# Fitting a nanobody to a phage tail assembly protein

How can a binder cover greasy leucine and methionine side chains while satisfying the polar and charged groups beside them? That is the problem posed by this site on a phage tail assembly protein from Neisseriales.

Target sequence: MSQNQKSAGLVEVKLSGGRVARVLPFKGIHIRLARRMQVEAGHDFLFALIAQTTTIDGNGIVPEDLDEMAGSDVVKLQQAVEGN

Starting nanobody: EVQLVESGGRLVRTGGSLRLSCAASGYTFNDLRSGWFRQAPGKEREVVAAIIWGGDDAWYADSVKGRFTISRDNAKNTVYLQMNSLKPEDTAVYYCARNVYDPSASPSEWFQWYWGQGTQVTVSS

Modelled complex:
Amino acid sequence: MSQNQKSAGLVEVKLSGGRVARVLPFKGIHIRLARRMQVEAGHDFLFALIAQTTTIDGNGIVPEDLDEMAGSDVVKLQQAVEGN
Amino acid sequence: EVQLVESGGRLVRTGGSLRLSCAASGYTFNDLRSGWFRQAPGKEREVVAAIIWGGDDAWYADSVKGRFTISRDNAKNTVYLQMNSLKPEDTAVYYCARNVYDPSASPSEWFQWYWGQGTQVTVSS
């Protein structure tokens, strides 16, 4: 049994256009792999981490999806990931 | 080609139990995260349970905590959702999802979410 089963730790973020993002809990391995994506594939570190942790309207995203989002939406996602 | 195939969804009575399975084929990399999502009619898809890397560290939504258990059989590359004490509000299409890291793929495919087609769970009163 896990030490502290949590239902908390999922963060909902309202985005422009009525969309809803959900940031799932993550661990250090996701941070390490975001670094590898940055160094080895040229992705932005933050975008790689957001993609690994976040669904939008129940759908998975890839780092390139963030390139086309409003900057204010990306800032909201950054804040949610950093607080999670 | 990577495929996730859910199975086990059916009609059950309130209070019943059901086990969903999600078998993966077509890839050799470990999942970074495996999870079960559900979508009820007229609602958006929501995450109900996830195994956070390592297999021992599971997360559950409040609505299912204590009733649902996610598990993984690494030898079979299969993720399960054991659902007990089922309620009518658990009625939904259940989707298996995994995110997979593959640094041998093209950059746009280094990280991918894979989803099954869904399996219907219906809980009658």
């Amino acid at each position: 049994m896990s030490q502290n089963q949590k239902s908390a730790g999922l963060v909902e973020v309202k985005l422009s256009g009525g969309r809803v993002a959900r940031v799932l809990p993550f661990k250090g391995i996701h941070i390490r792999l975001a670094r590898r994506m940055q160094v080895e594939a040229g992705h932005d570190f933050l975008f790689a981490l957001i993609a690994q942790t976040t669904t939008i309207d129940g759908n998975g995203i890839v780092p390139e999806d963030l390139d086309e989002m409003a900057g204010s939406d990306v800032v909201k996602l950054q804040q949610a990931v950093e607080g999670n | 080609e990577v495929q996730l195939v859910e199975s086990g969804g059916r009609l059950v009575r309130t209070g019943g139990s059901l086990r969903l399975s999600c078998a993966a084929s077509g890839y050799t990399f470990n999942d970074l995260r495996s999870g079960w999502f559900r979508q009820a009619p007229g609602k958006e898809r929501e995450v109900v349970a996830a195994i956070i890397w390592g297999g021992d560290d599971a997360w559950y939504a409040d609505s299912v905590k204590g009733r649902f258990t996610i598990s993984r059989d690494n030898a079979k590359n299969t993720v399960y959702l054991q659902m007990n004490s089922l309620k009518p509000e658990d009625t939904a299409v259940y989707y298996c999802a995994r995110n997979v890291y593959d640094p041998s793929a093209s950059p746009s495919e280094w990280f991918q979410w894979y989803w099954g087609q869904g399996t219907q769970v219906t809980v009658s009163s």

All structures and binding effects here come from computation rather than experiment. Each chain is numbered sequentially, without an antibody scheme. Every mutant is built from the running best and compared with it, and all replacements lie in the nanobody's binding loops, CDR1 to CDR3.

## p.Trp53Ala and p.Tyr101Phe

Problem: Trp53 in CDR2 touches target Ile29, while Tyr101 in CDR3 lies against the target's helical Leu33, Arg36 and Met37. What does trimming both do?

Solution: The mutant ranks lower and is dropped. It has no reliable predicted placement, and neither replacement can be blamed alone.

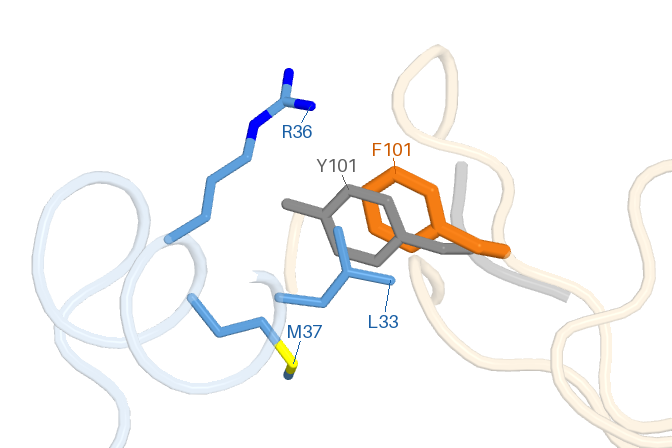
Binder p.Tyr101Phe beside target Leu33, Arg36 and Met37, with the old side chain gray, the new orange and target residues blue. These views use one predicted model apiece and draw its polar contacts as dashes; only those that persist from model to model count as bonds in the text.

## p.Arg33Asn and p.Trp53Ala

Problem: Arg33 in CDR1 touches target Leu24 and hydrogen-bonds to the Pro25 backbone; Trp53 meets target Ile29. What if both shrink?

Solution: This better predicted binder becomes the running best. Asn33 hydrogen-bonds to target His30 and the Gln52 backbone, while Ala53 only grazes the surface. The short amide may suit these polar partners, though its effect is not isolated.

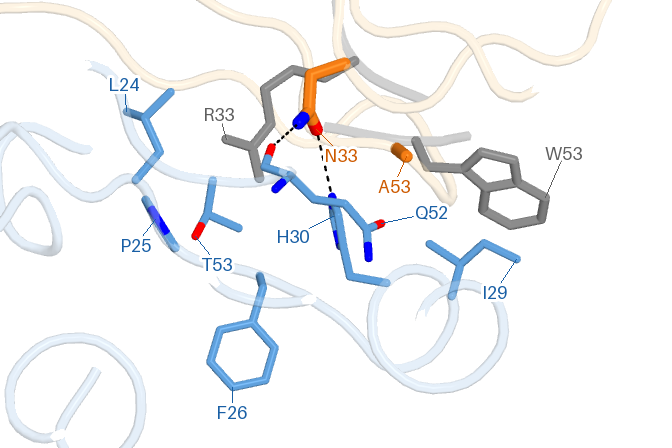
Binder p.Arg33Asn and p.Trp53Ala near target Leu24, Pro25, Ile29, His30 and Gln52.

## p.Asn33His and p.Ala53Tyr

Problem: Asn33 bonds to target His30 and Gln52, and Ala53 brushes target Lys27, Ile29 and His30. How do rings fare here?

Solution: The mutant ranks about level and is not kept. His33 touches target Leu24, His30 and Thr53 and bonds to the Pro25 and Gln52 backbones; Tyr53 meets target Lys27 and Ile29. Binder Trp59 loses target Leu24, perhaps offsetting these gains.

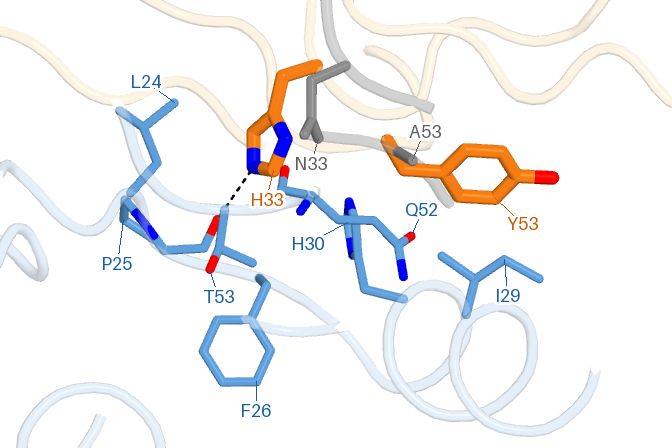
Binder p.Asn33His and p.Ala53Tyr near target Leu24, Ile29, His30 and Gln52.

## p.Leu32His, p.Trp59Leu, p.Asn99Tyr and p.Trp110Asn

Problem: Leu32 (CDR1) contacts target Leu33 and Gln52, and Trp59 (CDR2) target Leu10 and Leu24. In CDR3, Asn99 skims target Gln52 and Trp110 covers target Glu40 and Ala41. What if all four change?

Solution: The mutant ranks far lower, with no dependable placement. Lost hydrophobic surface is a plausible cause.

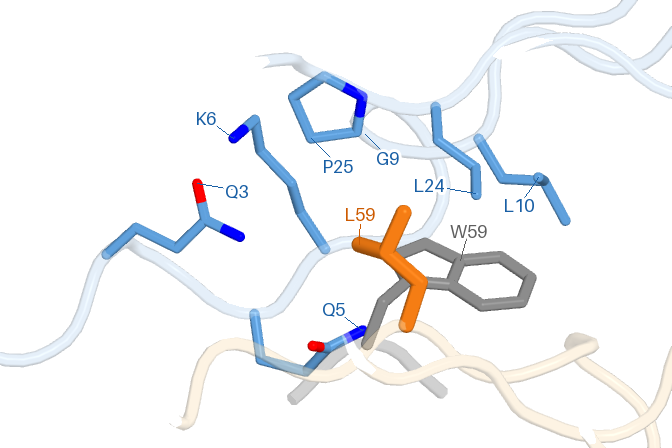
Binder p.Trp59Leu near target Gly9, Leu10, Leu24 and Pro25.

## p.Asp102Asn

Problem: Asp102 in CDR3 has no lasting target contact. Does its charge matter?

Solution: Predicted binding is essentially unchanged, so the running best stays. Asn102 also lacks a steady partner, which may explain this, although binder Asn33 loses its bond to target His30.

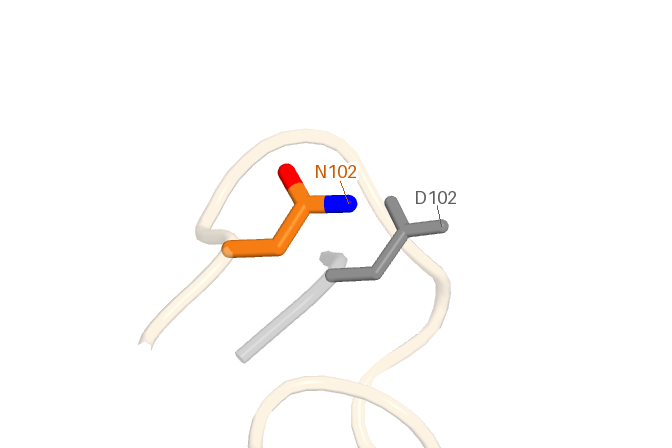
Binder p.Asp102Asn, with no target residue close enough to draw.

## p.Asp56Lys and p.Phe111Trp

Problem: Asp56 (CDR2) grazes target Gln3, while Phe111 (CDR3) nestles among target Met37, Ala51, Gln52 and Val62. What follows a reversed charge and a larger ring?

Solution: A far poorer predicted binder results, without a trustworthy pose. The indole may be too bulky, but the lysine could also contribute.

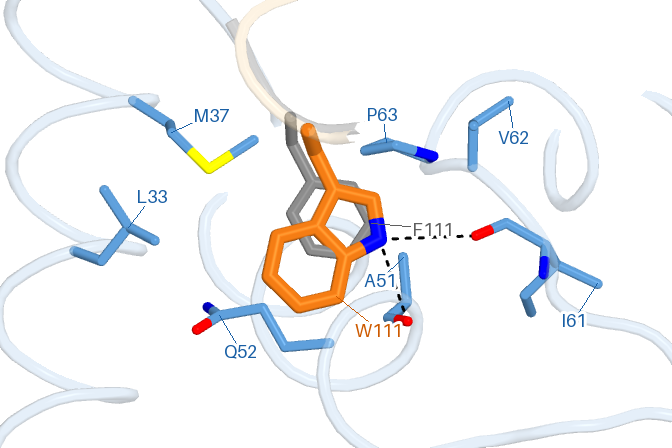
Binder p.Phe111Trp among target Met37, Ala51, Gln52 and Val62.

## p.Tyr101Phe, p.Asp102Asn, p.Ser106Ala and p.Glu109Tyr

Problem: Of these CDR3 residues, only Tyr101 steadily touches the target, at Leu33. How does a less polar loop fare?

Solution: It ranks higher, and all four replacements carry forward. Phe101 spans target Leu33, Arg36 and Met37; the other three make no steady contact. Binder Pro103 gains target Arg36, and the binder's Pro107 backbone bonds to target His43. The loop may sit more snugly, though no single replacement earns the credit.

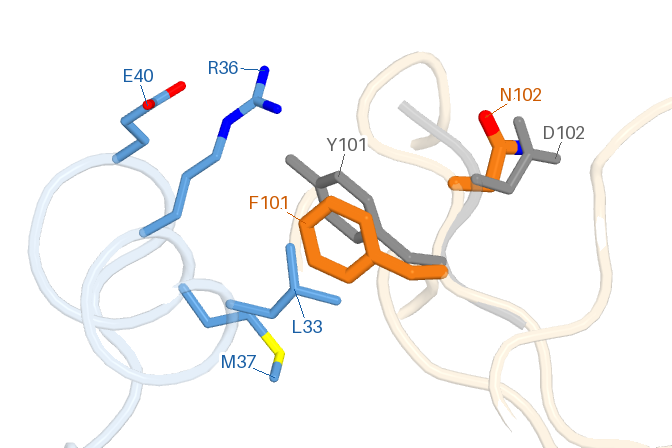
Binder p.Tyr101Phe and p.Asp102Asn near target Leu33, Arg36, Met37 and Glu40.

## p.Asp56Gly

Problem: Asp56 now has no stable target partner. What does removing its side chain do?

Solution: The mutant ranks lower and is set aside. Gly56 likewise has no partner, and mixed gains and losses elsewhere give no clear explanation. Glycine might loosen CDR2.

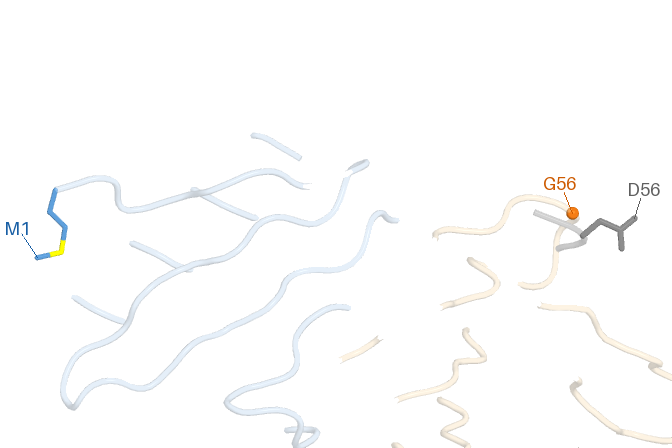
Binder p.Asp56Gly near target Met1.

## p.Asn99Gly

Problem: Asn99 hydrogen-bonds to the backbone of target Gln52. What does glycine do here?

Solution: It gives a better predicted binder, the new running best. The bond disappears, but binder Leu32, Phe37 and Ile52 gain target Ile29, Gly58 and Leu24, respectively, while some other contacts fade. Extra room or backbone freedom may let the interface settle.

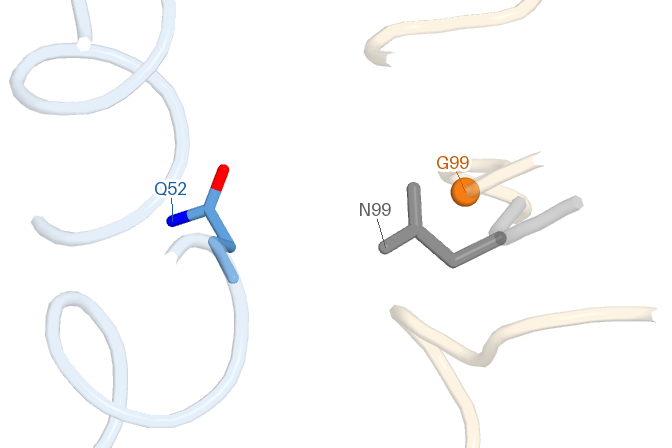
Binder p.Asn99Gly beside target Gln52.

## p.Ile52Arg

Problem: Ile52 in CDR2 rests on target Leu24 and Pro25. How does arginine compare?

Solution: The mutant ranks far lower and cannot be placed reliably. A long, charged side chain probably suits this nonpolar patch badly.

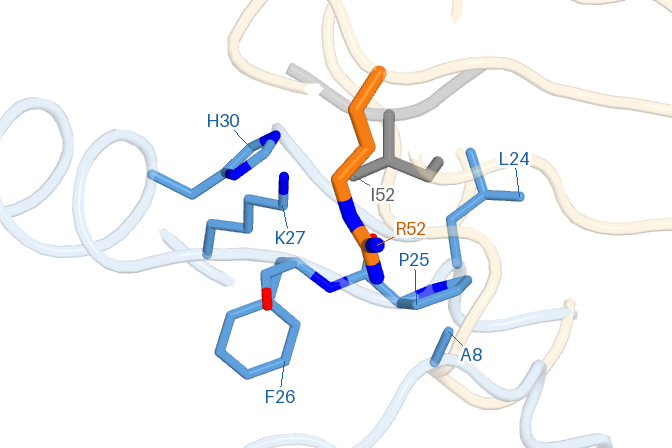
Binder p.Ile52Arg overlaid on the earlier pose, near target Leu24, Pro25 and Lys27.

## p.Phe111Met

Problem: Phe111 lies against target Ala51 and Gln52. What happens with a flexible hydrophobic side chain?

Solution: This is a much poorer predicted binder. The nanobody adopts a different pose, where Met111 has no steady contact. The ring's shape apparently matters beyond its greasiness.

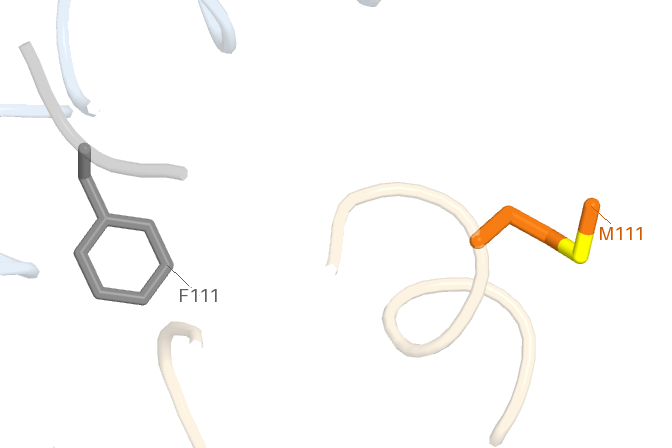
Binder p.Phe111Met with the binders overlaid and no target residue near enough to draw.

## p.Pro107Ser and p.Trp110Val

Problem: In CDR3, the Pro107 backbone bonds to target His43, and Trp110 covers target Arg36, Met37, Glu40 and Ala41. What do smaller residues do?

Solution: They rank far lower, leaving the pose uncertain. Lost proline rigidity, lost indole surface or both could be responsible.

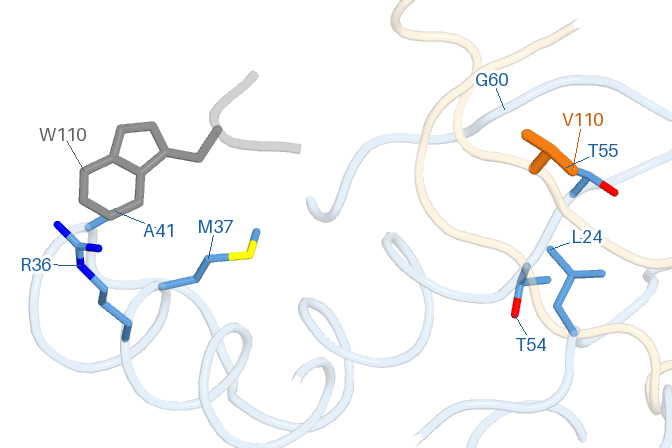
Binder p.Trp110Val overlaid on the earlier pose, with target Arg36, Met37 and Ala41.

## p.Leu32Gln, p.Phe101Asp, p.Ser108Met and p.Phe111Tyr

Problem: Leu32 touches target Ile29, His30, Leu33 and Gln52; Phe101 covers target Leu33, Arg36 and Met37. Ser108 (CDR3) bonds to target Glu64, and Phe111 meets target Ala51 and Gln52. What if their polarities change?

Solution: Predicted binding is far poorer, and no convincing pose emerges. Burying the new polar groups may be costly, since they must shed water.

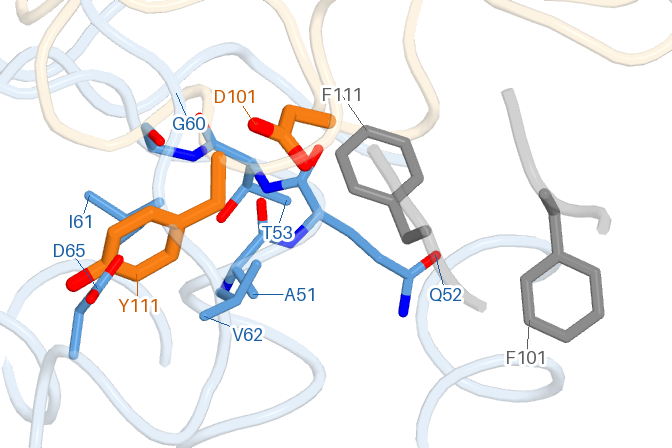
Binder p.Phe111Tyr and p.Phe101Asp overlaid on the earlier pose, with target Ala51, Gln52 and Val62.

## p.Asn33Thr and p.Phe101Tyr

Problem: Asn33 bonds to target His30 and the Gln52 backbone; Phe101 rests on target Leu33, Arg36 and Met37. How do hydroxyl groups fare?

Solution: The mutant ranks far lower, and its pose shifts. Thr33 keeps only target His30, while Tyr101 touches target Leu33 and hydrogen-bonds to Arg36 but loses Met37. The new bond seemingly cannot repay the losses.

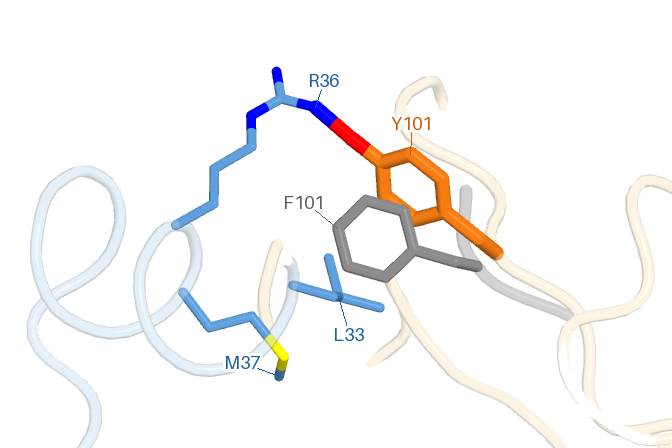
Binder p.Phe101Tyr beside target Leu33, Arg36 and Met37.

## p.Phe101Leu

Problem: Phe101 presents a flat ring to target Leu33, Arg36 and Met37. How does branched leucine compare?

Solution: It makes a far poorer predicted binder, lacking a settled pose. Leucine probably cannot span the same stretch of helix.

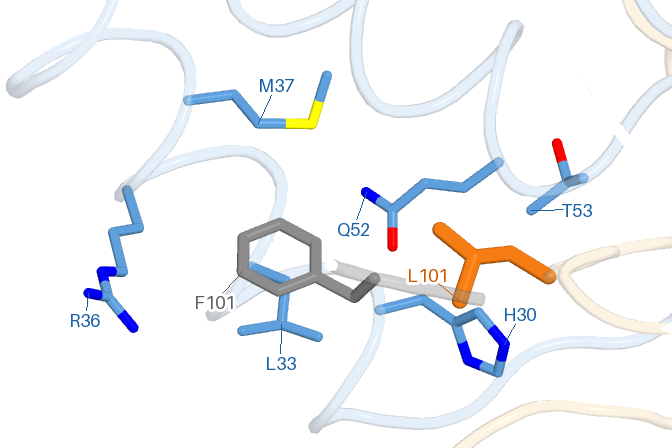
Binder p.Phe101Leu overlaid on the earlier pose, with target Leu33, Arg36 and Met37.

## p.Asp56Ser and p.Phe111Tyr

Problem: Asp56 lightly touches target Lys27, and Phe111 sits against target Ala51 and Gln52. What does a hydroxyl at each position do?

Solution: The pair ranks far lower, without a reliable placement. Tyrosine's hydroxyl may fit poorly, but replacing Asp56 alone, with glycine, also carries a cost.

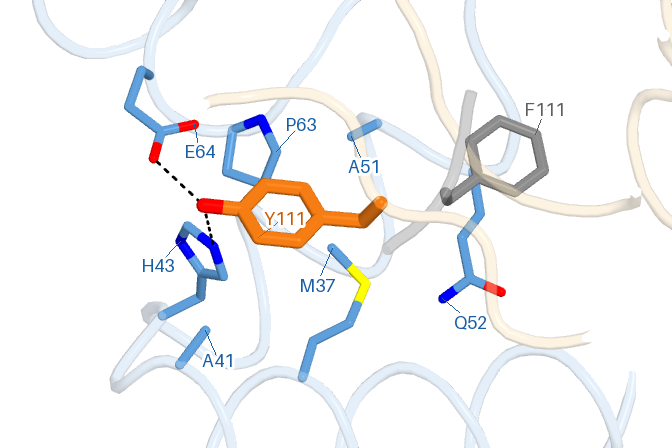
Binder p.Phe111Tyr near target Met37, Ala51, Gln52 and Pro63.

## p.Phe101Tyr

Problem: Phe101 contacts target Leu33, Arg36 and Met37. What if the starting tyrosine returns on its own?

Solution: The mutant ranks far lower, with an uncertain pose. The hydroxyl may be hard to accommodate in this remodelled interface. Context seems important, since the starting design ranks above its p.Trp53Ala, p.Tyr101Phe mutant.

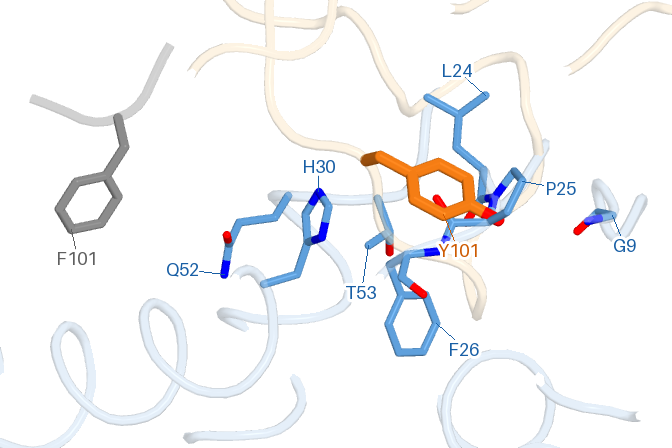
Binder p.Phe101Tyr overlaid on the earlier pose, with target Leu24, His30 and Gln52.

## p.Trp110Leu

Problem: Trp110 stretches across target Arg36, Met37, Glu40 and Ala41. What does leucine do there?

Solution: Predicted binding is much poorer. The pose shifts, Leu110 finds no steady partner, and binder Pro103 and Trp113 lose target Arg36 and Thr55, respectively. The broad indole likely anchors CDR3.

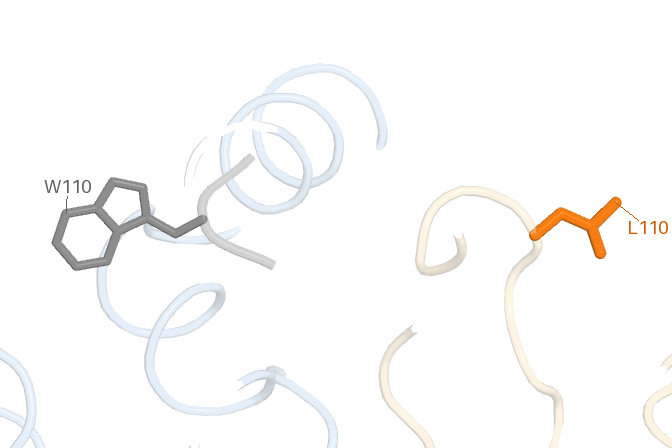
Binder p.Trp110Leu with the binders overlaid and no target residue within drawing range.

## What this target wants

The overall best design carries p.Arg33Asn, p.Trp53Ala, p.Asn99Gly, p.Tyr101Phe, p.Asp102Asn, p.Ser106Ala and p.Glu109Tyr. It ranks far higher than the start, with a confidently predicted interface.

Final sequence: EVQLVESGGRLVRTGGSLRLSCAASGYTFNDLNSGWFRQAPGKEREVVAAIIAGGDDAWYADSVKGRFTISRDNAKNTVYLQMNSLKPEDTAVYYCARGVFNPSAAPSYWFQWYWGQGTQVTVSS

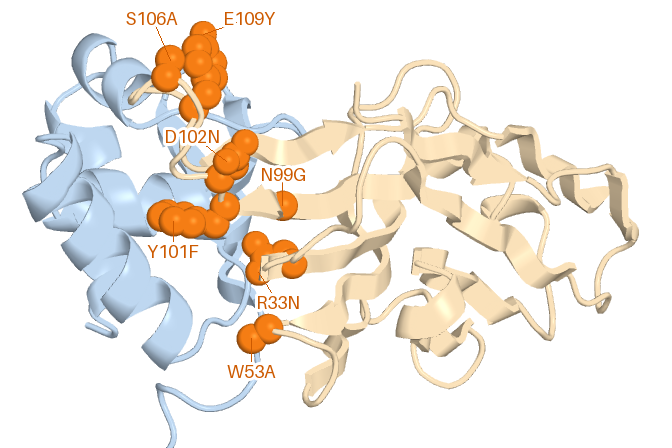
The final complex, with the target pale blue, the binder pale orange and side chains that differ from the start as orange spheres.

The predictions favor particular aromatic shapes in CDR3: Phe101 and Trp110 along the target helix from Leu33 to Ala41, and Phe111 against target Ala51 and Gln52. Single replacements support each of these, along with nonpolar Ile52 over target Leu24 and Pro25, and glycine over asparagine at binder position 99.

With less direct evidence, they favor hydrophobic Leu32 and Trp59 in the binder, and asparagine or histidine at position 33 to reach the target's Gln52 backbone. Binder Asp57 forms a salt bridge with target Lys27, and framework Arg45 bonds to target Gly58 and Asn59, though neither is tested.

In this interface, the predictions argue against non-aromatic substitutes for those CDR3 rings, a hydroxyl on Phe101, arginine at binder position 52 and glycine at 56. Enlarging Phe111 is also suspect. Overall, they favor close-fitting nonpolar surfaces, and an added hydrogen bond is no guarantee of a higher rank.